# Mutating a minibinder against a Brassicaceae protease inhibitor

The surface our binder covers is one face of a protease inhibitor from the Brassicaceae: a helix bearing both acidic and basic side chains, the strands beside it, and the surrounding loops. The binder is a 91-residue minibinder with four helices.

Target sequence: MSSECAGKNSWPELLGTNGDYAASVIERENSRVDAMVILDGTPVTGDFRCDRVRVRVNRNRIVVQVPTTG

Starting binder: SELEERREALLDALIRAFERLIEAVKNSPDGVDSPEAKRALKRVQRLRKALDEFYKKNDPEKYKARRKYWEDYSDEKMEAAERSRLEDLAQ

The two are predicted to dock like this:
Amino acid sequence: MSSECAGKNSWPELLGTNGDYAASVIERENSRVDAMVILDGTPVTGDFRCDRVRVRVNRNRIVVQVPTTG
Amino acid sequence: SELEERREALLDALIRAFERLIEAVKNSPDGVDSPEAKRALKRVQRLRKALDEFYKKNDPEKYKARRKYWEDYSDEKMEAAERSRLEDLAQ
Repeated sequence: MSSECAGKNSWPELLGTNGDYAASVIERENSRVDAMVILDGTPVTGDFRCDRVRVRVNRNRIVVQVPTTG
Repeated sequence: SELEERREALLDALIRAFERLIEAVKNSPDGVDSPEAKRALKRVQRLRKALDEFYKKNDPEKYKARRKYWEDYSDEKMEAAERSRLEDLAQ
């Protein structure tokens, strides 16, 4: 897989925050990514993209996995 | 570009609204039930909607991607979930 996405590509500091807040921070800090809030466990495609961050949240929309590009 | 500047302005406003909400919850004896926190939450909700409308108008593919996994969530459900989260953080 491509390992070299331009700019910031991981947001460990957003673990445990509100998912919509986290998505907003991600898109502000890297203008080339689209951050998408998804419920943890939702089936997703297996492809890799440098312009996508899936923000995995629990039922209370709390980030449960470190958001990363992919 | 003008659209990118508008996007960044909406994101900046939304981020600041979240930060004000968190501060209002922490500094108010009533927490999330305070008038200040309730106003801040409504502003967050309005700005989230404004950003959604911006994408709906200007980047429909991004709008569809943002909605794909959350079509069952309403503004009322989001408010309830954020209230619960903020109550936990205020501990």

All structures and outcomes here are computed predictions, and none has been measured. Each variant is made from the best design so far, the baseline, and compared with it. Every mutation is in the binder.

## Methionine in place of Glu19, glutamate in place of Lys62

Q: Glu19, in helix 1, grazes target Tyr21. Lys62, in helix 3, forms salt bridges with target Glu27 and Asp34. Is binding gained or reduced with this pair?

A: Greatly reduced, by prediction, and the variant cannot be docked with confidence. A negative charge facing two acids is a plausible cause, although the methionine may contribute.

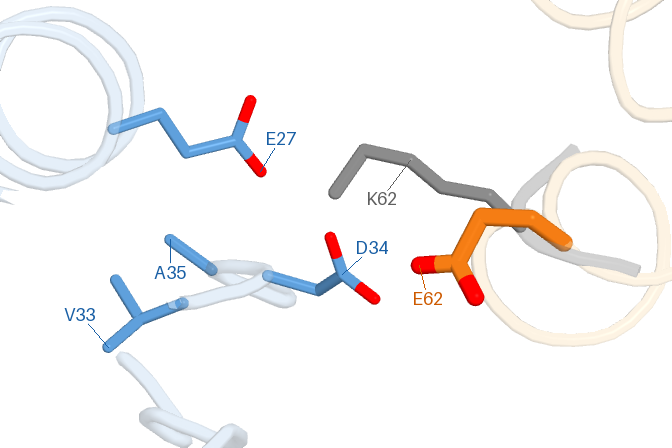
Glutamate in place of Lys62, overlaid on the earlier design's pose near target Glu27 and Asp34, with the old side chain gray, the new one orange and target residues blue. These views use one predicted model apiece and draw its polar contacts as dashes; the description keeps to bonds found in a majority of the models.

## Tyrosine in place of Arg85

Q: Arg85, in helix 4, lies against target Thr17, Asn18 and Ile62. Is tyrosine a good or bad idea for binding?

A: A good idea: predicted affinity rises, and this becomes the baseline. Tyrosine keeps all three partners, and its broad, rigid ring probably covers them better than a flexible, charged chain. Elsewhere, binder Glu19 gains a hydrogen bond to target Tyr21, while binder Glu82 loses one to target Asn18.

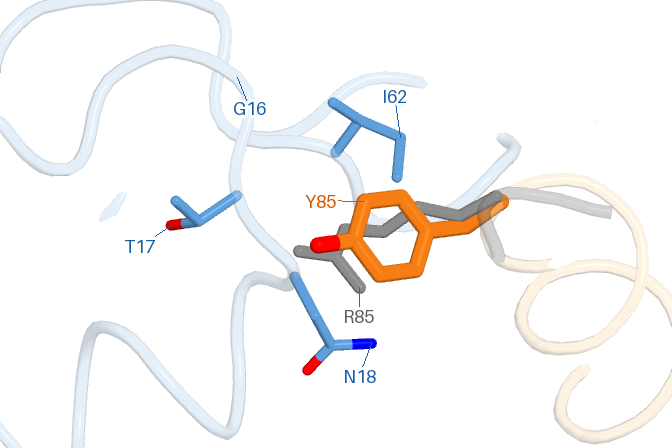
Tyrosine in place of Arg85, beside target Thr17, Asn18 and Ile62.

## Leucine in place of Ile15

Q: Ile15, in helix 1, nestles against Ser24, Val25 and Arg28 of the target helix. Does leucine strengthen or weaken the complex?

A: It sharply weakens the modelled complex. Leucine keeps those partners and adds target Tyr21, but binder Glu19 loses its hydrogen bond to that tyrosine, and binder Glu8 leaves target Arg28. Branching one carbon farther out may upset a close fit between the helices.

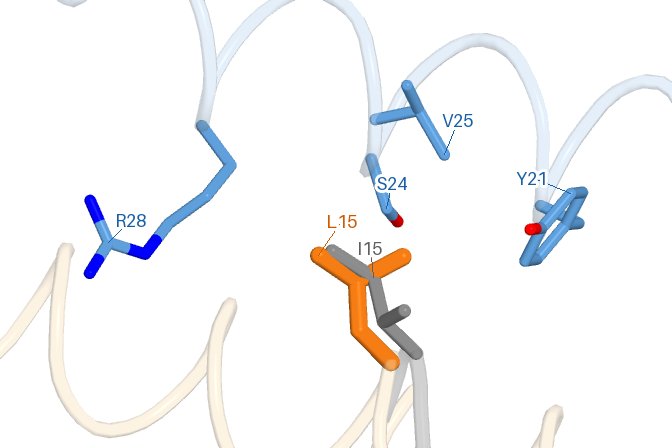
Leucine in place of Ile15, among target Tyr21, Ser24, Val25 and Arg28.

## Lysine in place of Arg7

Q: In this baseline, Arg7 of helix 1 only brushes target Glu27, Ser31 and Val33. Is binding gained or reduced with lysine?

A: Neither; predicted binding is about the same. Lysine finds no lasting partner, but there was apparently little to lose. We keep arginine.

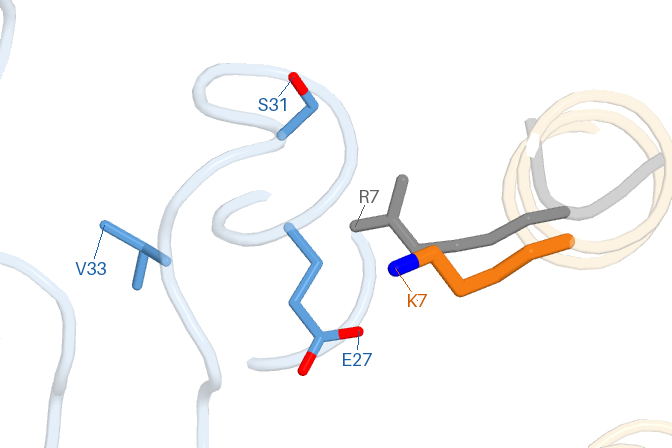
Lysine in place of Arg7, near target Glu27, Ser31 and Val33.

## Glutamine in place of Leu11, aspartate in place of Glu19

Q: In helix 1, Leu11 rests on target Ser24, Glu27 and Arg28, and Glu19 hydrogen-bonds to target Tyr21. Good idea or bad idea to change both?

A: Neither, really. Computed binding holds steady, and the baseline stays. Gln11 still meets Ser24 and Arg28 and hydrogen-bonds to Glu27, while the shorter Asp19 hardly reaches Tyr21. Binder Glu8 gains a salt bridge with target Arg28, so gains and losses may cancel.

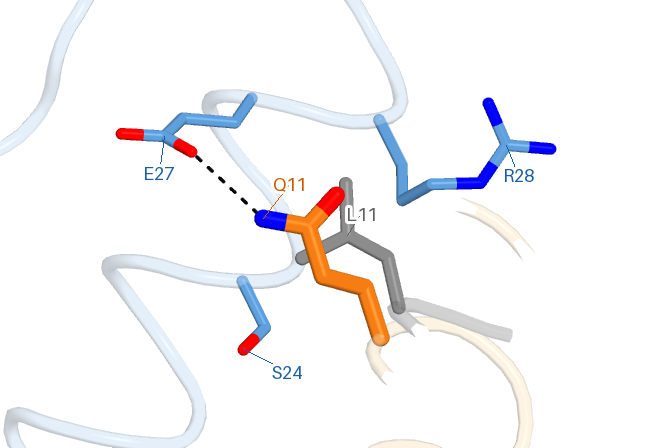
Glutamine in place of Leu11, facing target Ser24, Glu27 and Arg28.

## Lysine in place of Tyr85

Q: Tyr85 covers target Thr17, Asn18 and Ile62. Does lysine strengthen or weaken the complex?

A: It weakens the predicted complex severely. Lysine fails to settle on the target, the binder shifts, and its Trp70 loses a hydrogen bond to the backbone of target Val37. Arginine, also positive, held this patch, so charge alone is an unlikely explanation. Tyrosine and arginine both offer a flat face that lysine lacks.

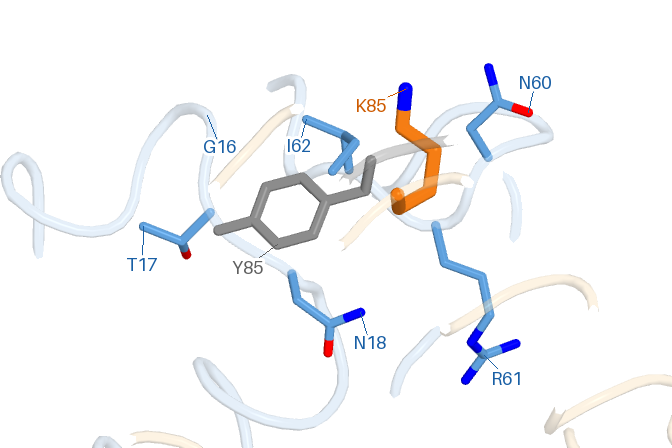
Lysine in place of Tyr85, with target Thr17, Asn18, Asn60 and Ile62.

## Leucine in place of Phe18, methionine in place of Arg66

Q: Phe18, in helix 1, sits against target Asn18, Asp20 and Tyr21. Arg66, in helix 3, skims target Met36. Is binding gained or reduced with this pair?

A: Heavily reduced in the prediction, which yields no reliable arrangement of the complex. Losing the well-placed aromatic ring is the likelier cause, but this variant cannot separate the mutations.

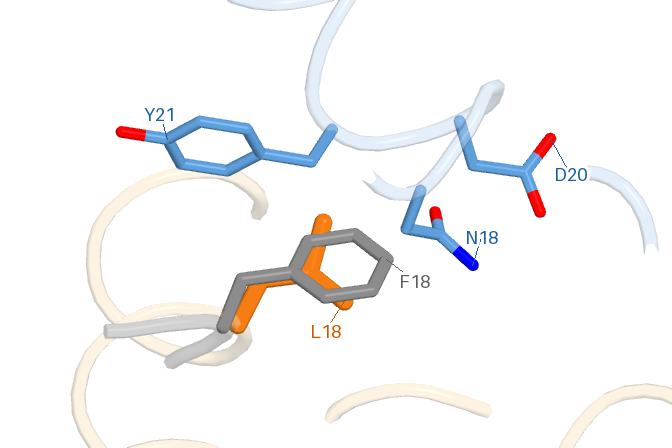
Leucine in place of Phe18, with target Asn18, Asp20 and Tyr21.

## Phenylalanine in place of Tyr69

Q: Tyr69, in the loop after helix 3, leans on target Ile38 and Thr42. Is phenylalanine a good or bad idea?

A: Neither; expected affinity hardly moves. Both contacts survive, suggesting that the ring does the work and the hydroxyl is dispensable. Tyrosine stays.

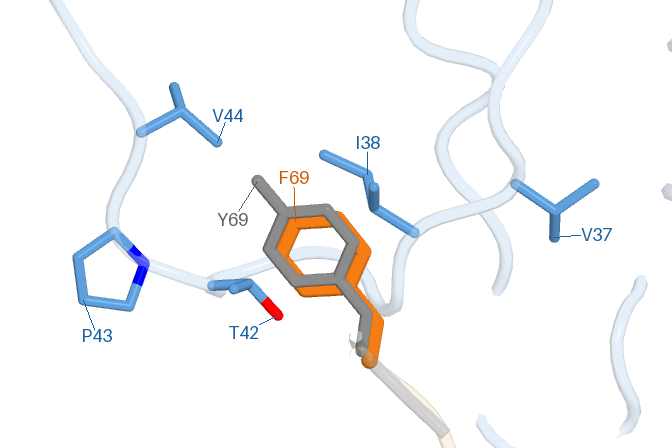
Phenylalanine in place of Tyr69, near target Ile38 and Thr42.

## Aspartate in place of Glu82

Q: Glu82, in helix 4, now makes only glancing contact with target Asn18. Does aspartate strengthen or weaken the complex?

A: It strengthens the modelled complex and joins the baseline. The shorter acid touches Asn18 just as lightly, so the contacts do not explain the gain.

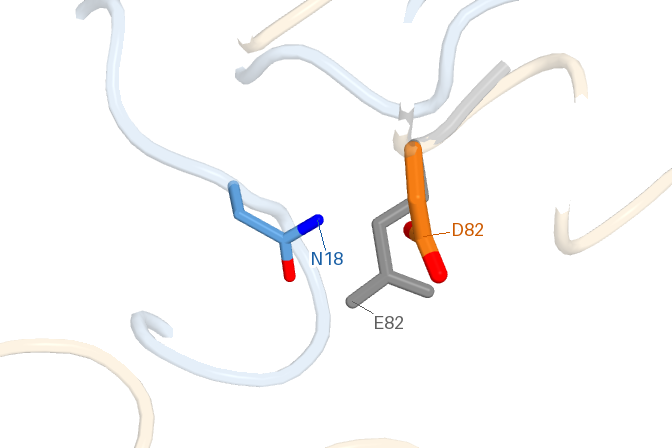
Aspartate in place of Glu82, near target Asn18.

## Glutamine in place of Glu4, threonine in place of Tyr85

Q: Glu4, early in helix 1, grazes target Ser31, while Tyr85 spans target Thr17, Asn18 and Ile62. Is binding gained or reduced with both mutations?

A: Reduced, the prediction says. Gln4 still grazes Ser31. Thr85 keeps Asn18 and hydrogen-bonds to the backbone of target Asn60, but gives up Thr17 and Ile62. The binder also loses contacts with target Met36 and Val37. Threonine is probably too small for this patch, though its effect is not isolated.

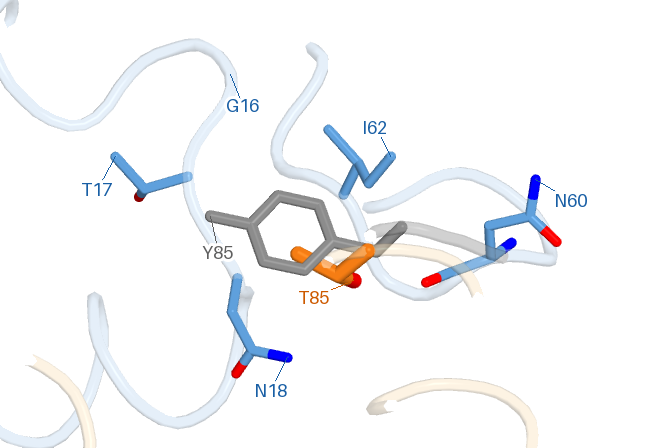
Threonine in place of Tyr85, with target Thr17, Asn18, Asn60 and Ile62.

## Isoleucine in place of Leu51

Q: Leu51, in helix 2, has no regular partner on the target. Is isoleucine a good or bad idea?

A: Neither; predicted binding holds steady and leucine stays. Isoleucine also sits clear of the target. Binder Tyr55 loses its hydrogen bond to target Glu27, at little apparent cost.

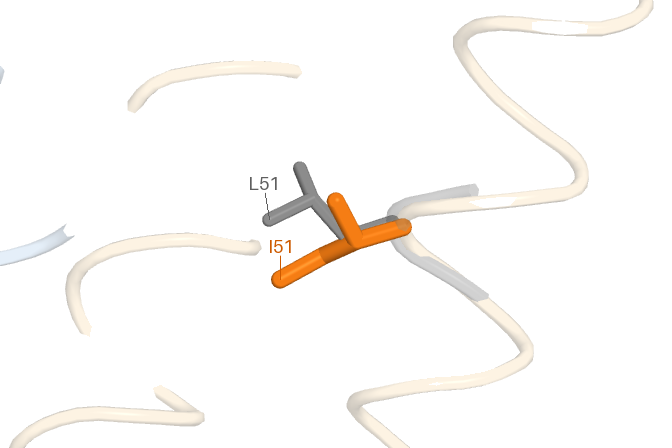
Isoleucine in place of Leu51, with no target residue close enough to draw.

## Glutamine in place of Met78, tyrosine in place of Ala81

Q: In helix 4, Met78 lies along target Arg61, and Ala81 meets target Asn60. Does this pair strengthen or weaken the complex?

A: It weakens the computed complex. Gln78 only skims target Asp20 and Arg61, while Tyr81 contacts Arg61 instead of Asn60. Binder Tyr73 and Ser84 lose hydrogen bonds to the target's Arg59 backbone and Asn60, respectively. Either added polarity or added bulk could disturb the fit along this loop.

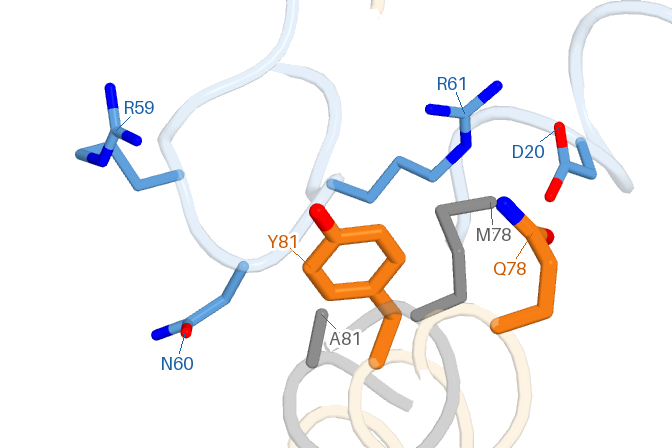
Glutamine in place of Met78 and tyrosine in place of Ala81, near target Asp20, Arg59, Asn60 and Arg61.

## Glutamine in place of Lys62

Q: Lys62 pairs with target Glu27 and Asp34 and also touches Met36. Is binding gained or reduced with glutamine?

A: Predicted binding is reduced. Glutamine hydrogen-bonds to Glu27 and still touches Asp34, but both salt bridges and the Met36 contact go. These acids appear to want a positive charge, which also fits the larger loss in the variant carrying glutamate here.

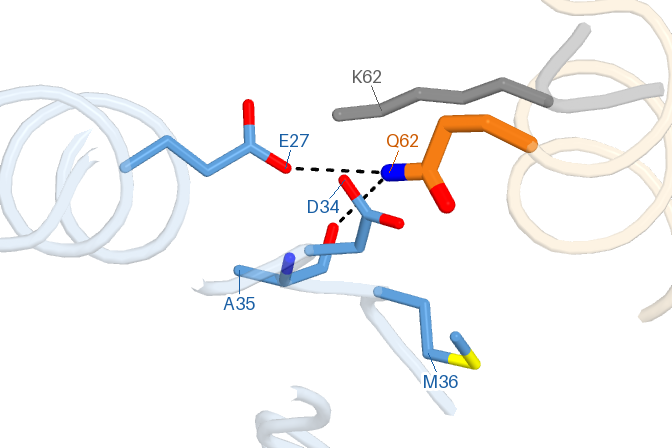
Glutamine in place of Lys62, beside target Glu27, Asp34 and Met36.

## Glutamate in place of Arg6, valine in place of Leu89

Q: Neither Arg6, in helix 1, nor Leu89, in helix 4, makes a lasting contact with the target. Good idea or bad idea to change both?

A: A good idea: modelled affinity rises, and both mutations enter the baseline. The new residues also stay off the target, so the contacts offer no explanation, and neither mutation can be credited alone.

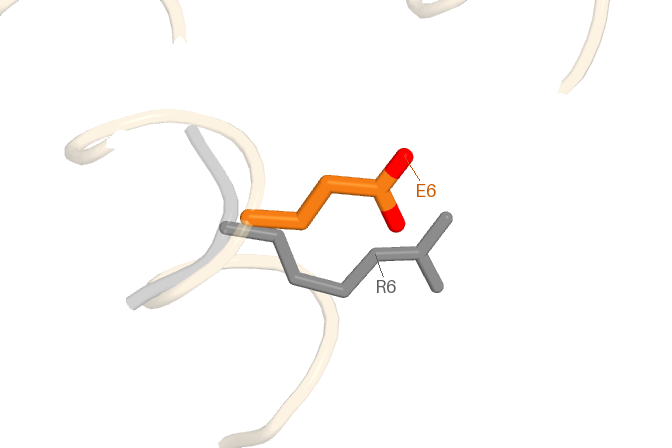
Glutamate in place of Arg6, with no target residue within drawing range.

## Histidine in place of Arg7

Q: In the current baseline, Arg7 forms a salt bridge with target Glu27. Does histidine strengthen or weaken the complex?

A: It does neither in the prediction, and arginine stays. Histidine merely brushes Glu27. Together with the lysine variant, this suggests that the bridge is optional.

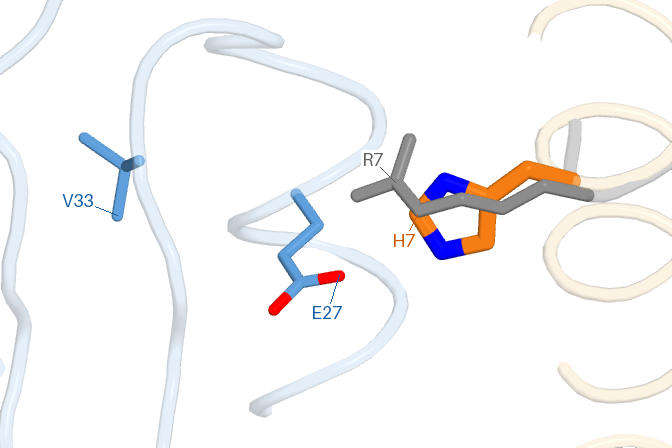
Histidine in place of Arg7, near target Glu27 and Val33.

## Glutamate in place of Phe18

Q: The Phe18 ring contacts target Asn18, Asp20 and Tyr21. Is binding gained or reduced with glutamate?

A: Reduced, as computed. Glutamate touches Tyr21 and hydrogen-bonds to its backbone, but loses the other two partners, and binder Tyr73 leaves target Arg61. Since the leucine-bearing variant also suffered, the site probably favors a broad ring over mere hydrophobicity.

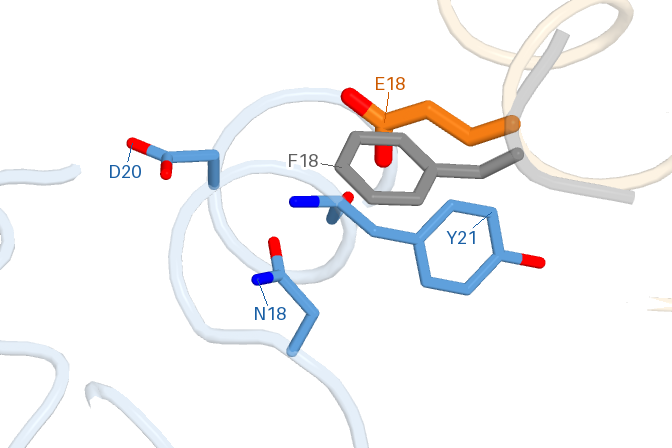
Glutamate in place of Phe18, with target Asn18, Asp20 and Tyr21.

## Methionine in place of Arg48

Q: Arg48, in helix 2, lies against target Asp20 and forms a salt bridge with it. Is methionine a good or bad idea?

A: A bad idea; predicted binding drops. Methionine still reaches Asp20 but cannot balance its charge, which likely accounts for the loss. Binder Tyr73 again parts from target Arg61.

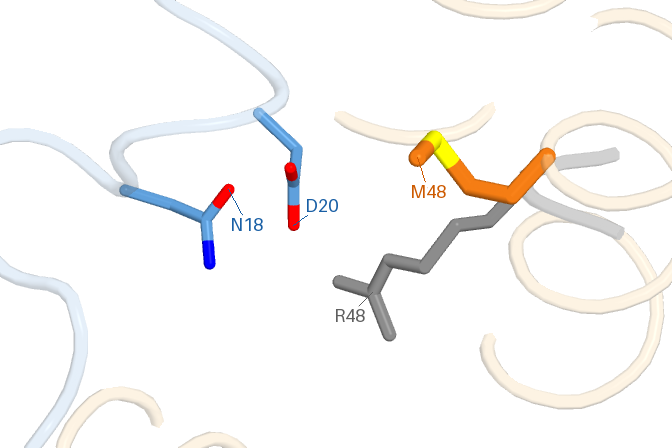
Methionine in place of Arg48, near target Asn18 and Asp20.

## Arginine in place of Glu8, glutamine in place of Met78

Q: Glu8, in helix 1, touches target Arg28, and Met78 rests on target Arg61. Does this pair strengthen or weaken the complex?

A: It weakens the modelled complex. Arg8 brings a positive charge close to Arg28, and Gln78 again loosens the contact with Arg61, while binder Tyr73 loses its hydrogen bond to the target's Arg59 backbone. Both variants with Gln78 fare worse, which casts suspicion on it, but repulsion at position 8 could matter too.

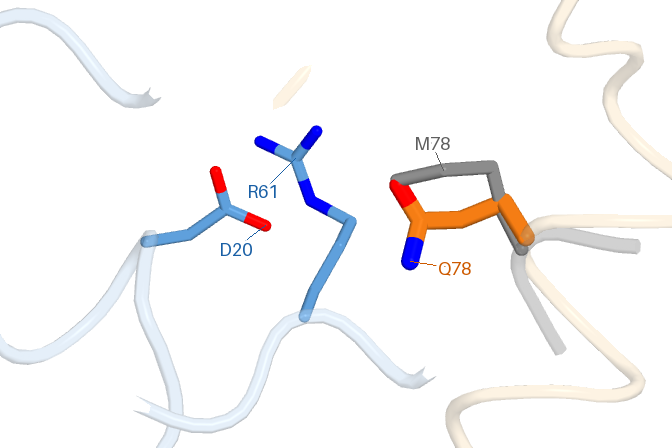
Glutamine in place of Met78, near target Asp20 and Arg61.

## What this target wants from a binder

The best design carries glutamate in place of Arg6, aspartate in place of Glu82, tyrosine in place of Arg85 and valine in place of Leu89. Its interface is confidently modelled, and its predicted binding is far better than at the start.

Final binder: SELEEEREALLDALIRAFERLIEAVKNSPDGVDSPEAKRALKRVQRLRKALDEFYKKNDPEKYKARRKYWEDYSDEKMEAADRSYLEDVAQ

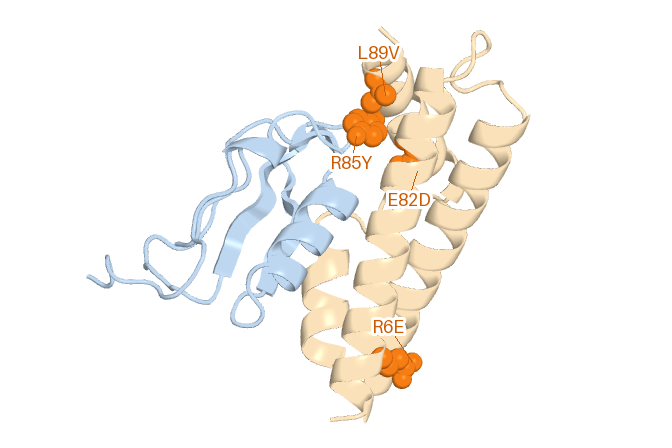
The final complex, with the target pale blue, the binder pale orange and the side chains that differ from the start as orange spheres.

The predictions favor aromatic rings at binder position 85, over target Thr17, Asn18 and Ile62, and at 18, against target Asn18, Asp20 and Tyr21. They favor isoleucine at 15 against the target helix, and positive charges at 62, facing target Glu27 and Asp34, and at 48, facing target Asp20. Methionine at 78 and alanine at 81 seem worth keeping beside target Arg61 and Asn60, on evidence from paired mutations.

Either tyrosine or phenylalanine serves at binder position 69. Binder Trp70 contacts the target's strands extensively and binder Asp12 pairs with target Arg28, though neither was varied. Positions 7 and 51 tolerate the changes tried, as do 11 and 19 when mutated together.

The predictions argue against lysine or a small side chain at 85, giving up the ring at 18, even the modest swap to leucine at 15, and removing the positive charge at 48 or 62. More tentatively, they discourage placing like charges beside the target's Glu27, Asp34 or Arg28.